# A nanobody against the helices of an acyl carrier protein

A helical surface rich in leucine, isoleucine and aromatic side chains poses a problem of fit: a partner must cover those oily groups without stranding the polar ones between them. Here that surface belonged to an acyl carrier protein from Thermodesulfobacteriota, and the partner was a nanobody. All structures and effects on binding came from computation, with no experimental measurement.

Target sequence: MGTLQNIFNNSLDEWVIMENKIKALFADVLQISSDQINDRSTPYTIEAWDSLNHLNLIASFEEEFSIDIDPEEIPLMMVSYLQFKTYILNKLG

Starting nanobody: QVQLQESGGGLEQAGDSLRLSCAASGLTVGYLGMGWFRQAPGKEREFVAYISRFFGRTYYTNSVKGRFTISRDNAKNTVYLQMNSLKPEDTAVYYCARFDFPTIDGEVELELYWGQGTQVTVSS

In silico complex, binder last:
Amino acid sequence: MGTLQNIFNNSLDEWVIMENKIKALFADVLQISSDQINDRSTPYTIEAWDSLNHLNLIASFEEEFSIDIDPEEIPLMMVSYLQFKTYILNKLG
Amino acid sequence: QVQLQESGGGLEQAGDSLRLSCAASGLTVGYLGMGWFRQAPGKEREFVAYISRFFGRTYYTNSVKGRFTISRDNAKNTVYLQMNSLKPEDTAVYYCARFDFPTIDGEVELELYWGQGTQVTVSS
């Protein structure tokens, strides 16, 4: 009960913290509320998510998380928040 | 399909060191971390060590603390178990394990993927 349960719970908390960090930075760059963002959000549903701000997002995430985002993936990350978040999470682990 | 391949097992003398490796392949969204379990003859599989995906937090069973170190190389998708000051009671098949949880239906339960195991034998 104790050790494996604690490992699972703590690791799940890390996942939630990371998802929250990604959403918070995304919201901060776009200067919107985090509650406007969900997995189905797109540049069509988030007015502030335009081409200029998308490049600001890329630069901010590269700096904050110390990652290199592949140039070929940058347009694909703009398809939806789910795709953006998923790419970032895959780079972090 | 997640696949895990252990390597580095062998026959050692008490007091020696050995490093196990586990190369992981296959993509999952719910990857939480990786660890090592071991199974001695006639015993149940027991937890040895774990390292979390995002923060790199480490956990050890009491009998290996100070002697074993888990680490990872994310560029190689590989986790290592450095085993120092080996004892005969460390003799076991060592299994790499990947901790996941499914996210498809919204239920949150621990899921484990296992490697095939690597034999470590420590003679006195």

Numbering runs sequentially along each chain rather than by an antibody scheme. Every mutation was in the nanobody's CDR loops. Below, residues 3–18 and 82–93 are the target's, and all others are the nanobody's.

## The Phe8 patch and the target's C-terminus

The first variant had proline in place of Val29, arginine in place of Pro102 and phenylalanine in place of Leu110. Val29 had grazed the target's Trp15, Pro102 had no steady partner, and Leu110 had rested on Phe8. The variant came out ahead in the prediction and became the running best. Phe110 covered both Phe8 and Leu12, while Pro29 and Arg102 added no contact. Broader hydrophobic cover was a plausible cause, though the mutations were not separated.

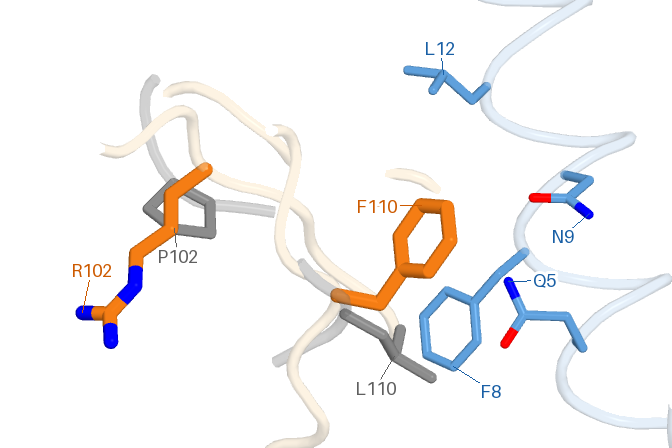
Phenylalanine in place of Leu110 and arginine in place of Pro102, with target Phe8 and Leu12; old side chains are gray, new ones orange and target residues blue. Only one of the repeated predictions is pictured each time, with dashes for its possible hydrogen bonds; the text goes by what most predictions agree on, which may be fewer bonds.

Next came tyrosine in place of Arg53, a CDR2 residue that had lain against the target's Gly93 and hydrogen-bonded to the backbone there and at Leu89. The modelled interaction got weaker. Tyr53 bonded to the backbone of Leu89, Asn90 and Leu92, while the framework's Phe47 lost Leu4. These contacts did not clearly explain the setback.

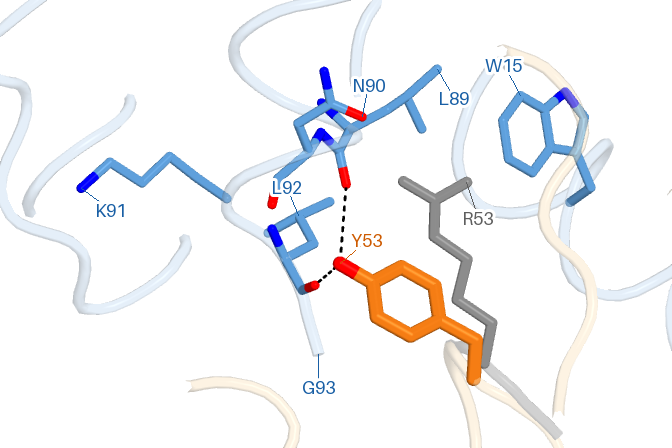
Tyrosine in place of Arg53, with target Leu89, Asn90, Leu92 and Gly93.

Tyrosine in place of Arg53 was then combined with isoleucine in place of both Thr103, which lacked a steady contact, and Val108, which touched the target's Leu12. This combination was predicted to improve binding and became the running best. Tyr53 settled against Asn90 and Gly93, Ile108 stayed on Leu12, and Ile103 remained unengaged. CDR1 also joined in: Leu27 met Asn90, and the backbones of Thr28 and Pro29 bonded to Asn90 and Trp15, respectively. Since tyrosine alone had lost ground, the gain apparently needed one or both isoleucines.

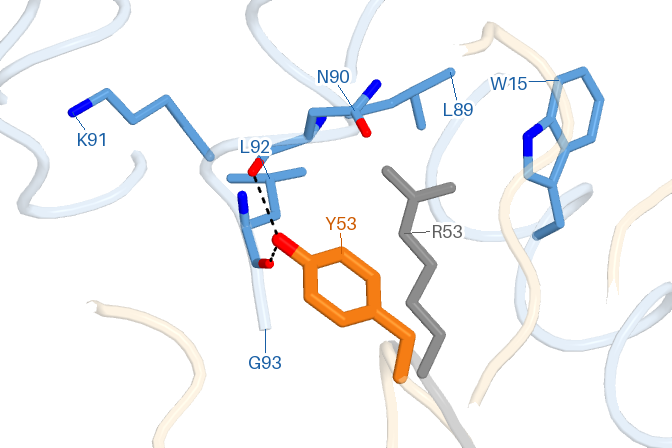
Tyrosine in place of Arg53, with target Trp15, Asn90 and Gly93.

## CDR2 and its neighbours on the helix face

One variant carried alanine in place of Tyr50, tyrosine in place of Phe54 and leucine in place of Tyr59. The old tyrosines had both leaned on the target's Ile7, bonding to Ser11 and Asn10 respectively, while Phe54 had nestled among Glu14, Trp15, Met18, Leu89 and Leu92. It came out behind in the prediction. Tyr54 kept those neighbours, and Ala50 and Leu59 still reached Ile7, but both hydrogen bonds vanished, which may have been the cost.

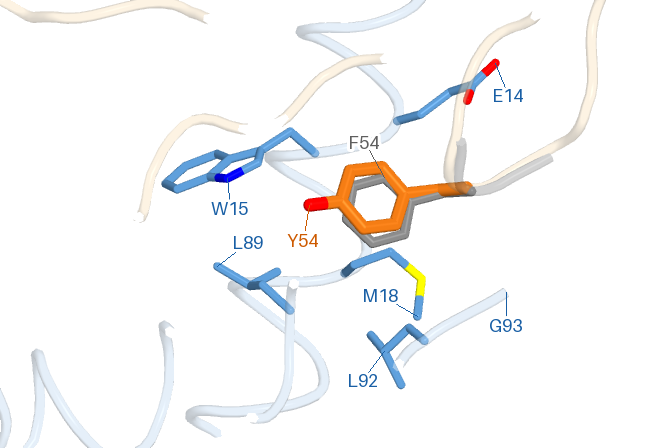
Tyrosine in place of Phe54, with target Glu14, Trp15, Met18, Leu89 and Leu92.

Isoleucine in place of Leu32 came with arginine in place of Tyr53 and leucine in place of Phe110. Leu32 had spanned the target's Phe8, Ser11 and Trp15, Tyr53 had held Asn90 and Gly93, and Phe110 had covered Phe8 and Leu12. Together they were predicted to impair binding. Ile32 missed Trp15, Leu110 missed Leu12, and CDR1's recently gained contacts disappeared. Thinner hydrophobic cover probably contributed.

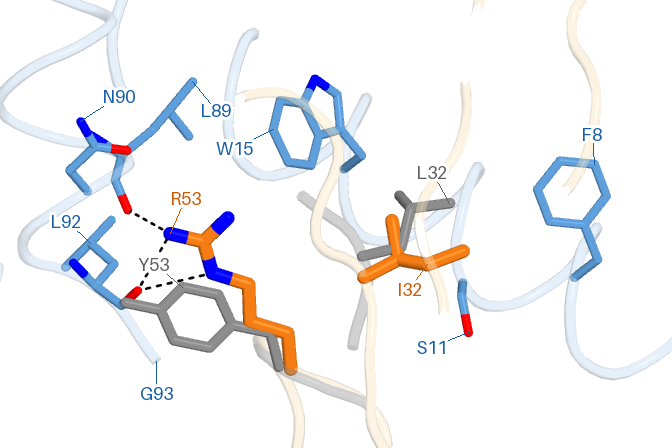
Arginine in place of Tyr53 and isoleucine in place of Leu32, with target Phe8, Trp15, Asn90 and Gly93.

## CDR1 and the hydrophobic core

Tyrosine in place of Leu27 altered a side chain that had rested on the target's Asn90. On its own, it weakened the modelled interaction. The ring reached Leu89 as well, but Thr28 and Pro29 lost their backbone hydrogen bonds, and Pro29 left Leu82. The extra bulk seemed to unseat the loop.

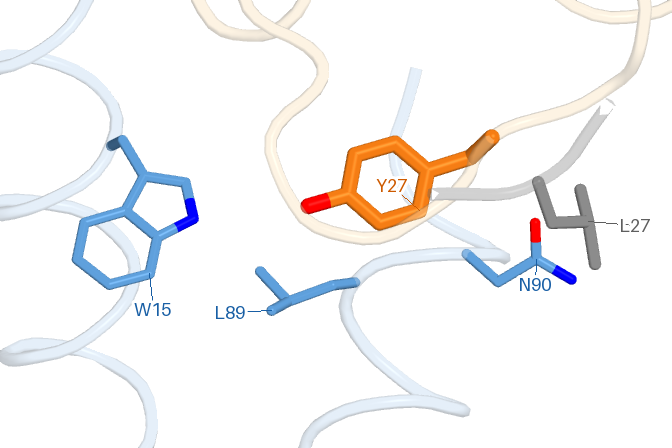
Tyrosine in place of Leu27, with target Trp15, Leu89 and Asn90 and the old binder laid onto the new pose.

Arginine in place of Leu27, Asn90's neighbour, was tried with tryptophan in place of both Phe54 and Phe99. Phe54 had sat by the target's Trp15 and Met18, and Phe99 against Leu4, Ile7 and Phe8. This variant fell far behind in the prediction. The tryptophans kept the old partners, but Arg27 hardly reached Asn90, Thr28 lost its bond, and Pro29 left Leu82 and Thr86. Either a loosened CDR1 or crowding by the larger rings could have been responsible.

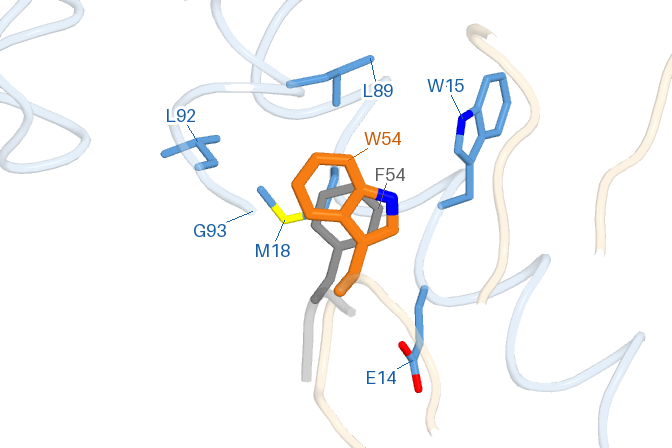
Tryptophan in place of Phe54, with target Trp15, Met18, Leu89 and Leu92.

Serine in place of both Tyr50 and Tyr59, which flanked the target's Ile7, accompanied lysine in place of Phe110, the cover for Phe8 and Leu12. The modelled interaction got much weaker. Ser50 made no bond to Ser11, Ser59 had no steady contact, and Lys110 bonded to Gln5 but gave up Leu12. Small or charged side chains were probably poor substitutes for rings on this oily face.

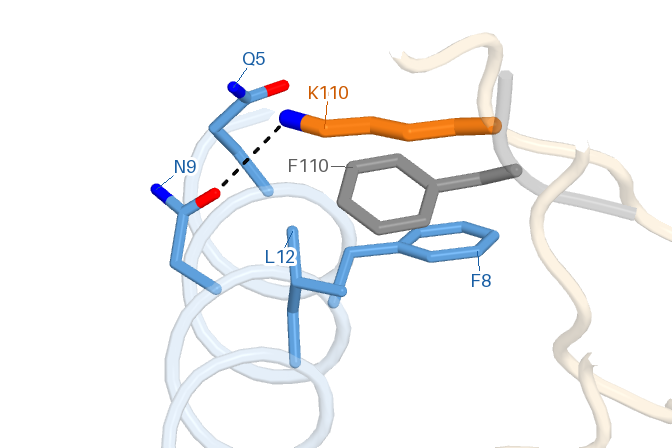
Lysine in place of Phe110, with target Gln5, Phe8 and Leu12.

Pro29 had touched the target's Leu82 and Thr86 and bonded through its backbone to Trp15. Isoleucine in place of Pro29 was predicted to impair binding. Ile29 merely brushed Trp15, suggesting that proline's compact ring and restricted backbone suited this spot better than a branched chain.

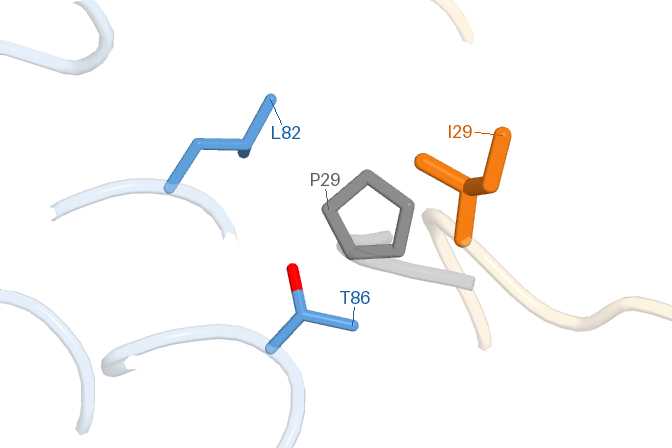
Isoleucine in place of Pro29, with target Leu82 and Thr86.

Another variant had phenylalanine in place of Leu27 and isoleucine in place of both Tyr59 and Phe99. The old residues had touched, in turn, the target's Asn90, Ile7 and Asn10, and the patch of Leu4, Ile7 and Phe8. It came out far behind in the prediction. Phe27 added Thr86 and Leu89, but CDR1's backbone bonds broke, as with tyrosine. Ile59 offered Asn10 no bond, and Ile99 kept only Phe8, so the damage may have been shared.

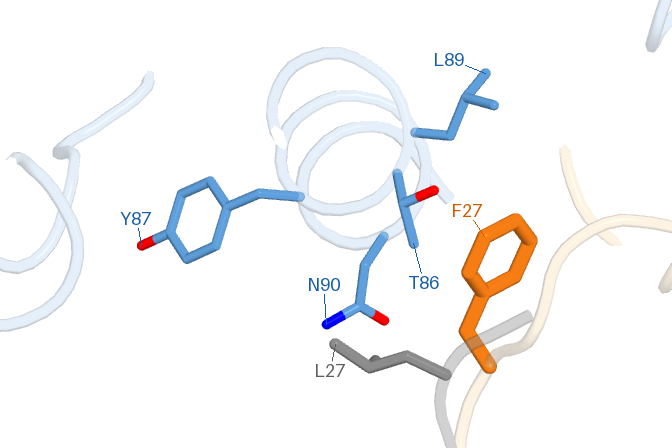
Phenylalanine in place of Leu27, with target Thr86, Leu89 and Asn90.

Lysine in place of Gly30, which had skimmed the target's Trp15, joined leucine in place of Tyr53, beside Asn90, and serine in place of Phe54, in the hollow by Met18. The modelled interaction weakened. Lys30 and Leu53 made only glancing contacts, and Ser54 lost Trp15, Leu89 and Leu92. Emptying that hydrophobic hollow was a likely cost.

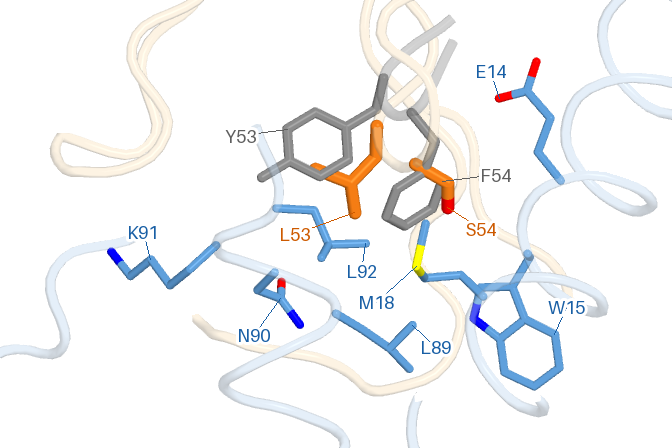
Serine in place of Phe54 and leucine in place of Tyr53, with target Trp15, Met18, Leu89 and Leu92.

Glycine in place of Leu32 was grouped with asparagine in place of Tyr59 and tryptophan in place of Arg98. Leu32 had bridged the target's Phe8 and Trp15, Tyr59 had engaged Ile7 and Asn10, and Arg98 had scarcely met Asn90. The set was predicted to impair binding severely. No reliable arrangement of the complex emerged, so contacts could not explain the result.

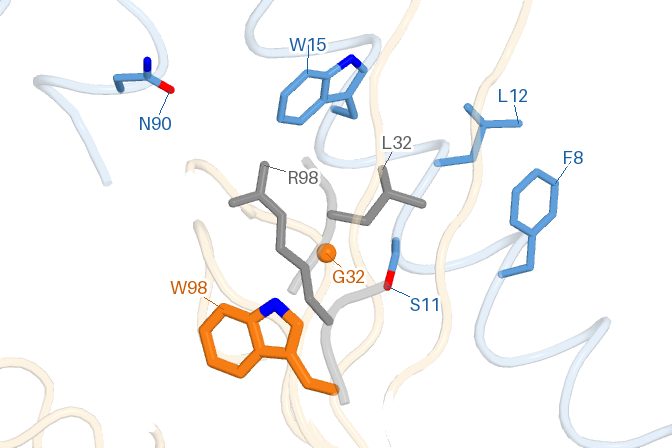
Glycine in place of Leu32 and tryptophan in place of Arg98, with target Phe8, Trp15 and Asn90.

## CDR3 over Phe8 and Leu12

Isoleucine in place of Phe101 removed a ring that had lain against the target's Leu12 and Trp15. The prediction came out about level, and the running best stood. Ile101 kept both partners, so this position apparently did not require an aromatic side chain.

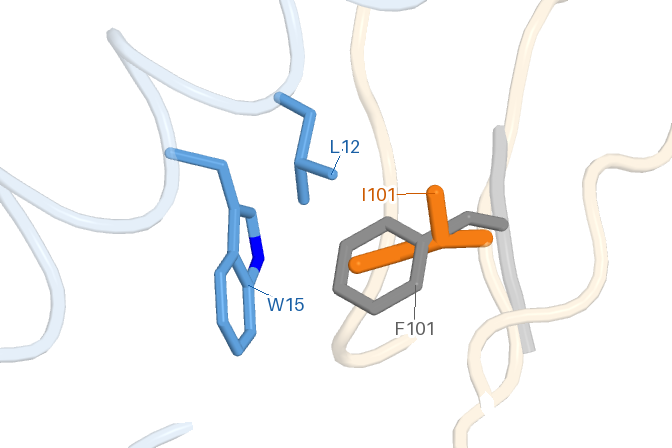
Isoleucine in place of Phe101, with target Leu12 and Trp15.

Leucine in place of Phe99, proline in place of Asp100 and tyrosine in place of Phe110 all lay near the target's Phe8. Asp100 had only grazed it, whereas Phe99 had also covered Leu4 and Ile7, and Phe110 had covered Leu12. The modelled interaction became far weaker. Leu99 and Tyr110 retained only Phe8, Pro100 had no steady partner, and CDR1 lost its backbone bonds. Reduced packing, perhaps with a loop distorted by proline, could have accounted for this.

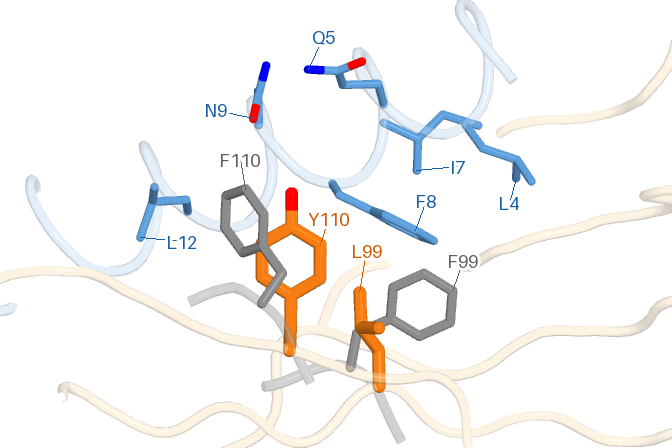
Tyrosine in place of Phe110 and leucine in place of Phe99, with target Leu4, Ile7, Phe8 and Leu12.

Tyrosine in place of Phe110, over the target's Phe8 and Leu12, was then tried alone. It came out behind in the prediction. Tyr110 kept both contacts and bonded to Asn9, while the framework's Asn74 lost a bond to Gly93. The new hydrogen bond may not have repaid the cost of taking a hydroxyl out of water.

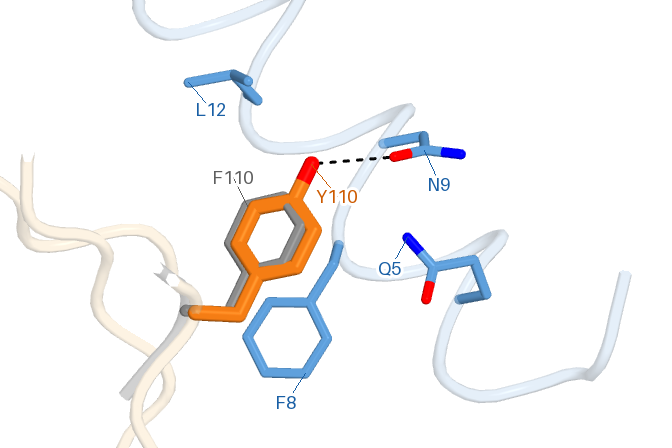
Tyrosine in place of Phe110, with target Phe8, Asn9 and Leu12.

## The rim and the surroundings of Trp15

Serine in place of both Tyr31 and Tyr53 came with methionine in place of Leu112. Tyr31 had brushed the target's Trp15 and Asn90, Tyr53 had held Asn90 and Gly93, and Leu112 had touched Phe8. Predicted binding was essentially unchanged, and the variant was not kept. Ser53 retained Gly93, Met112 retained Phe8, and the framework's Lys76 reached Leu92 and Gly93. Neither tyrosine appeared essential, although opposing effects could have cancelled.

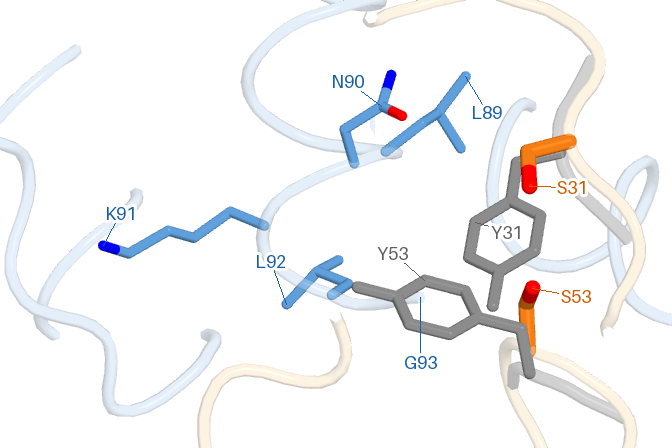
Serine in place of Tyr53 and Tyr31, with target Asn90, Leu92 and Gly93.

Glycine in place of Tyr31 removed a side chain only loosely in touch with the target's Trp15 and Asn90. The modelled interaction got stronger, making this the running best. Phe54 and the framework's Arg72 now engaged Gly93, while Tyr53 released Asn90. Gly31 itself hardly touched the target, so the benefit was probably indirect, through added room or backbone freedom.

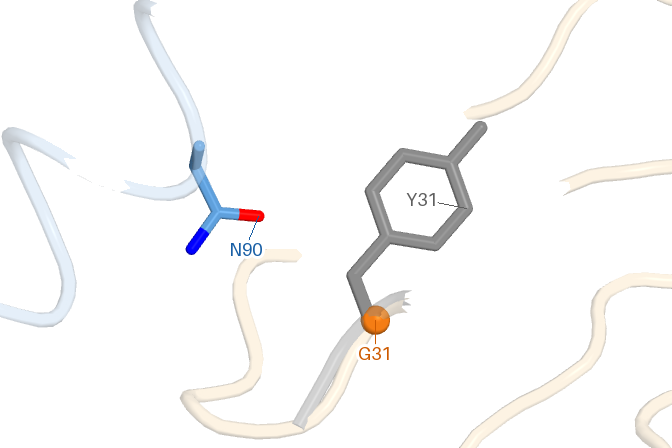
Glycine in place of Tyr31, with target Asn90.

Leucine in place of Gly30, at the edge of the target's Trp15, was paired with methionine in place of Phe99, on Leu4, Ile7 and Phe8, and isoleucine in place of Phe101, on Leu12 and Trp15. The variant fell behind in the prediction. Met99 lost Leu4, Leu30 gained nothing, and Leu27 and Pro29 slipped from Asn90 and Leu82. Ile101 had been neutral earlier, which pointed to the other two mutations.

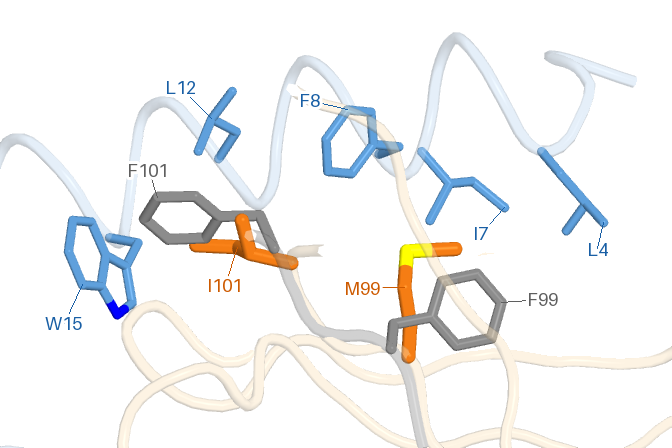
Methionine in place of Phe99 and isoleucine in place of Phe101, with target Leu4, Ile7, Phe8, Leu12 and Trp15.

Tyrosine in place of Gly31, near the target's Trp15, was combined with isoleucine in place of Leu32, on Phe8, Ser11 and Trp15, and leucine in place of Phe110, on Phe8 and Leu12. These mutations were predicted to impair binding greatly. Tyr31 found no steady partner, Ile32 lost Trp15, Leu110 lost Leu12, and CDR1's backbone bonds broke. Undoing the favorable glycine probably compounded the poorer packing.

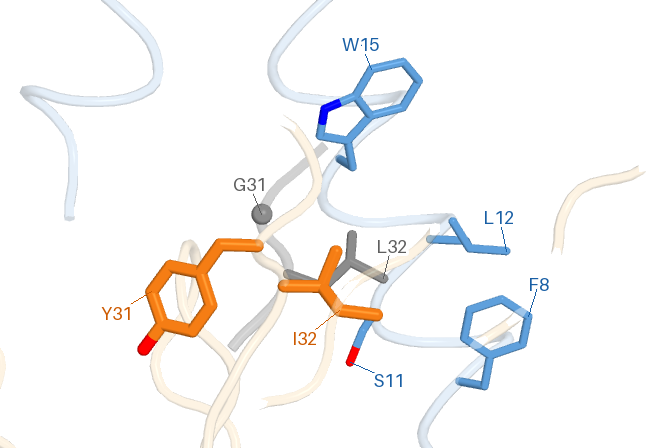
Isoleucine in place of Leu32 and tyrosine in place of Gly31, with target Phe8, Ser11, Leu12 and Trp15.

## The whole interface

The best design overall was the glycine variant, which carried Pro29, Gly31, Tyr53, Arg102, Ile103, Ile108 and Phe110. It came out far ahead of the start in the prediction, with a confidently modelled interface.

Final nanobody: QVQLQESGGGLEQAGDSLRLSCAASGLTPGGLGMGWFRQAPGKEREFVAYISYFFGRTYYTNSVKGRFTISRDNAKNTVYLQMNSLKPEDTAVYYCARFDFRIIDGEIEFELYWGQGTQVTVSS

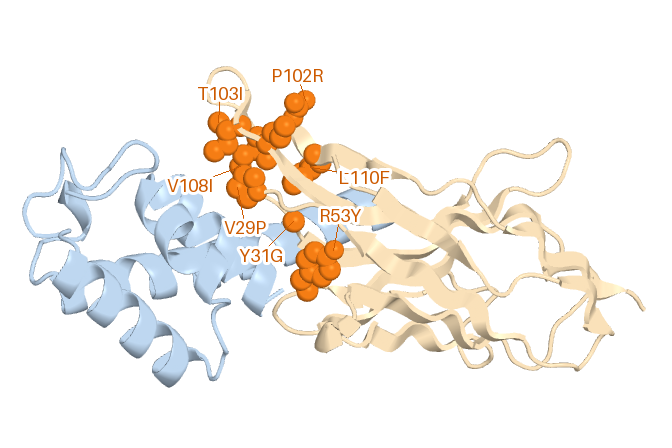
The final complex, with the target pale blue, the nanobody pale orange and side chains that differ from the start as orange spheres.

The predictions favored broad hydrophobic cover of the target's Leu4, Ile7, Phe8, Leu12 and Trp15, supplied chiefly by the nanobody's Leu32, Phe47, Phe99 and Phe110, with either phenylalanine or isoleucine at 101. Phe54 filled the hollow by Met18 and Leu89, while Tyr50 and Tyr59 combined packing on Ile7 with bonds to Ser11 and Asn10. Much of this evidence came from grouped mutations. Ser52, Phe55 and the salt bridge from Arg57 engaged the target's Glu14, but were never varied.

Single mutations gave the clearest guidance: the predictions favored leucine over tyrosine at 27, proline over isoleucine at 29, glycine over tyrosine at 31, and phenylalanine over tyrosine at 110. They argued against bulk that unseated CDR1, against smaller or polar side chains at 99 and 110, and against counting an added hydrogen bond as a gain in itself.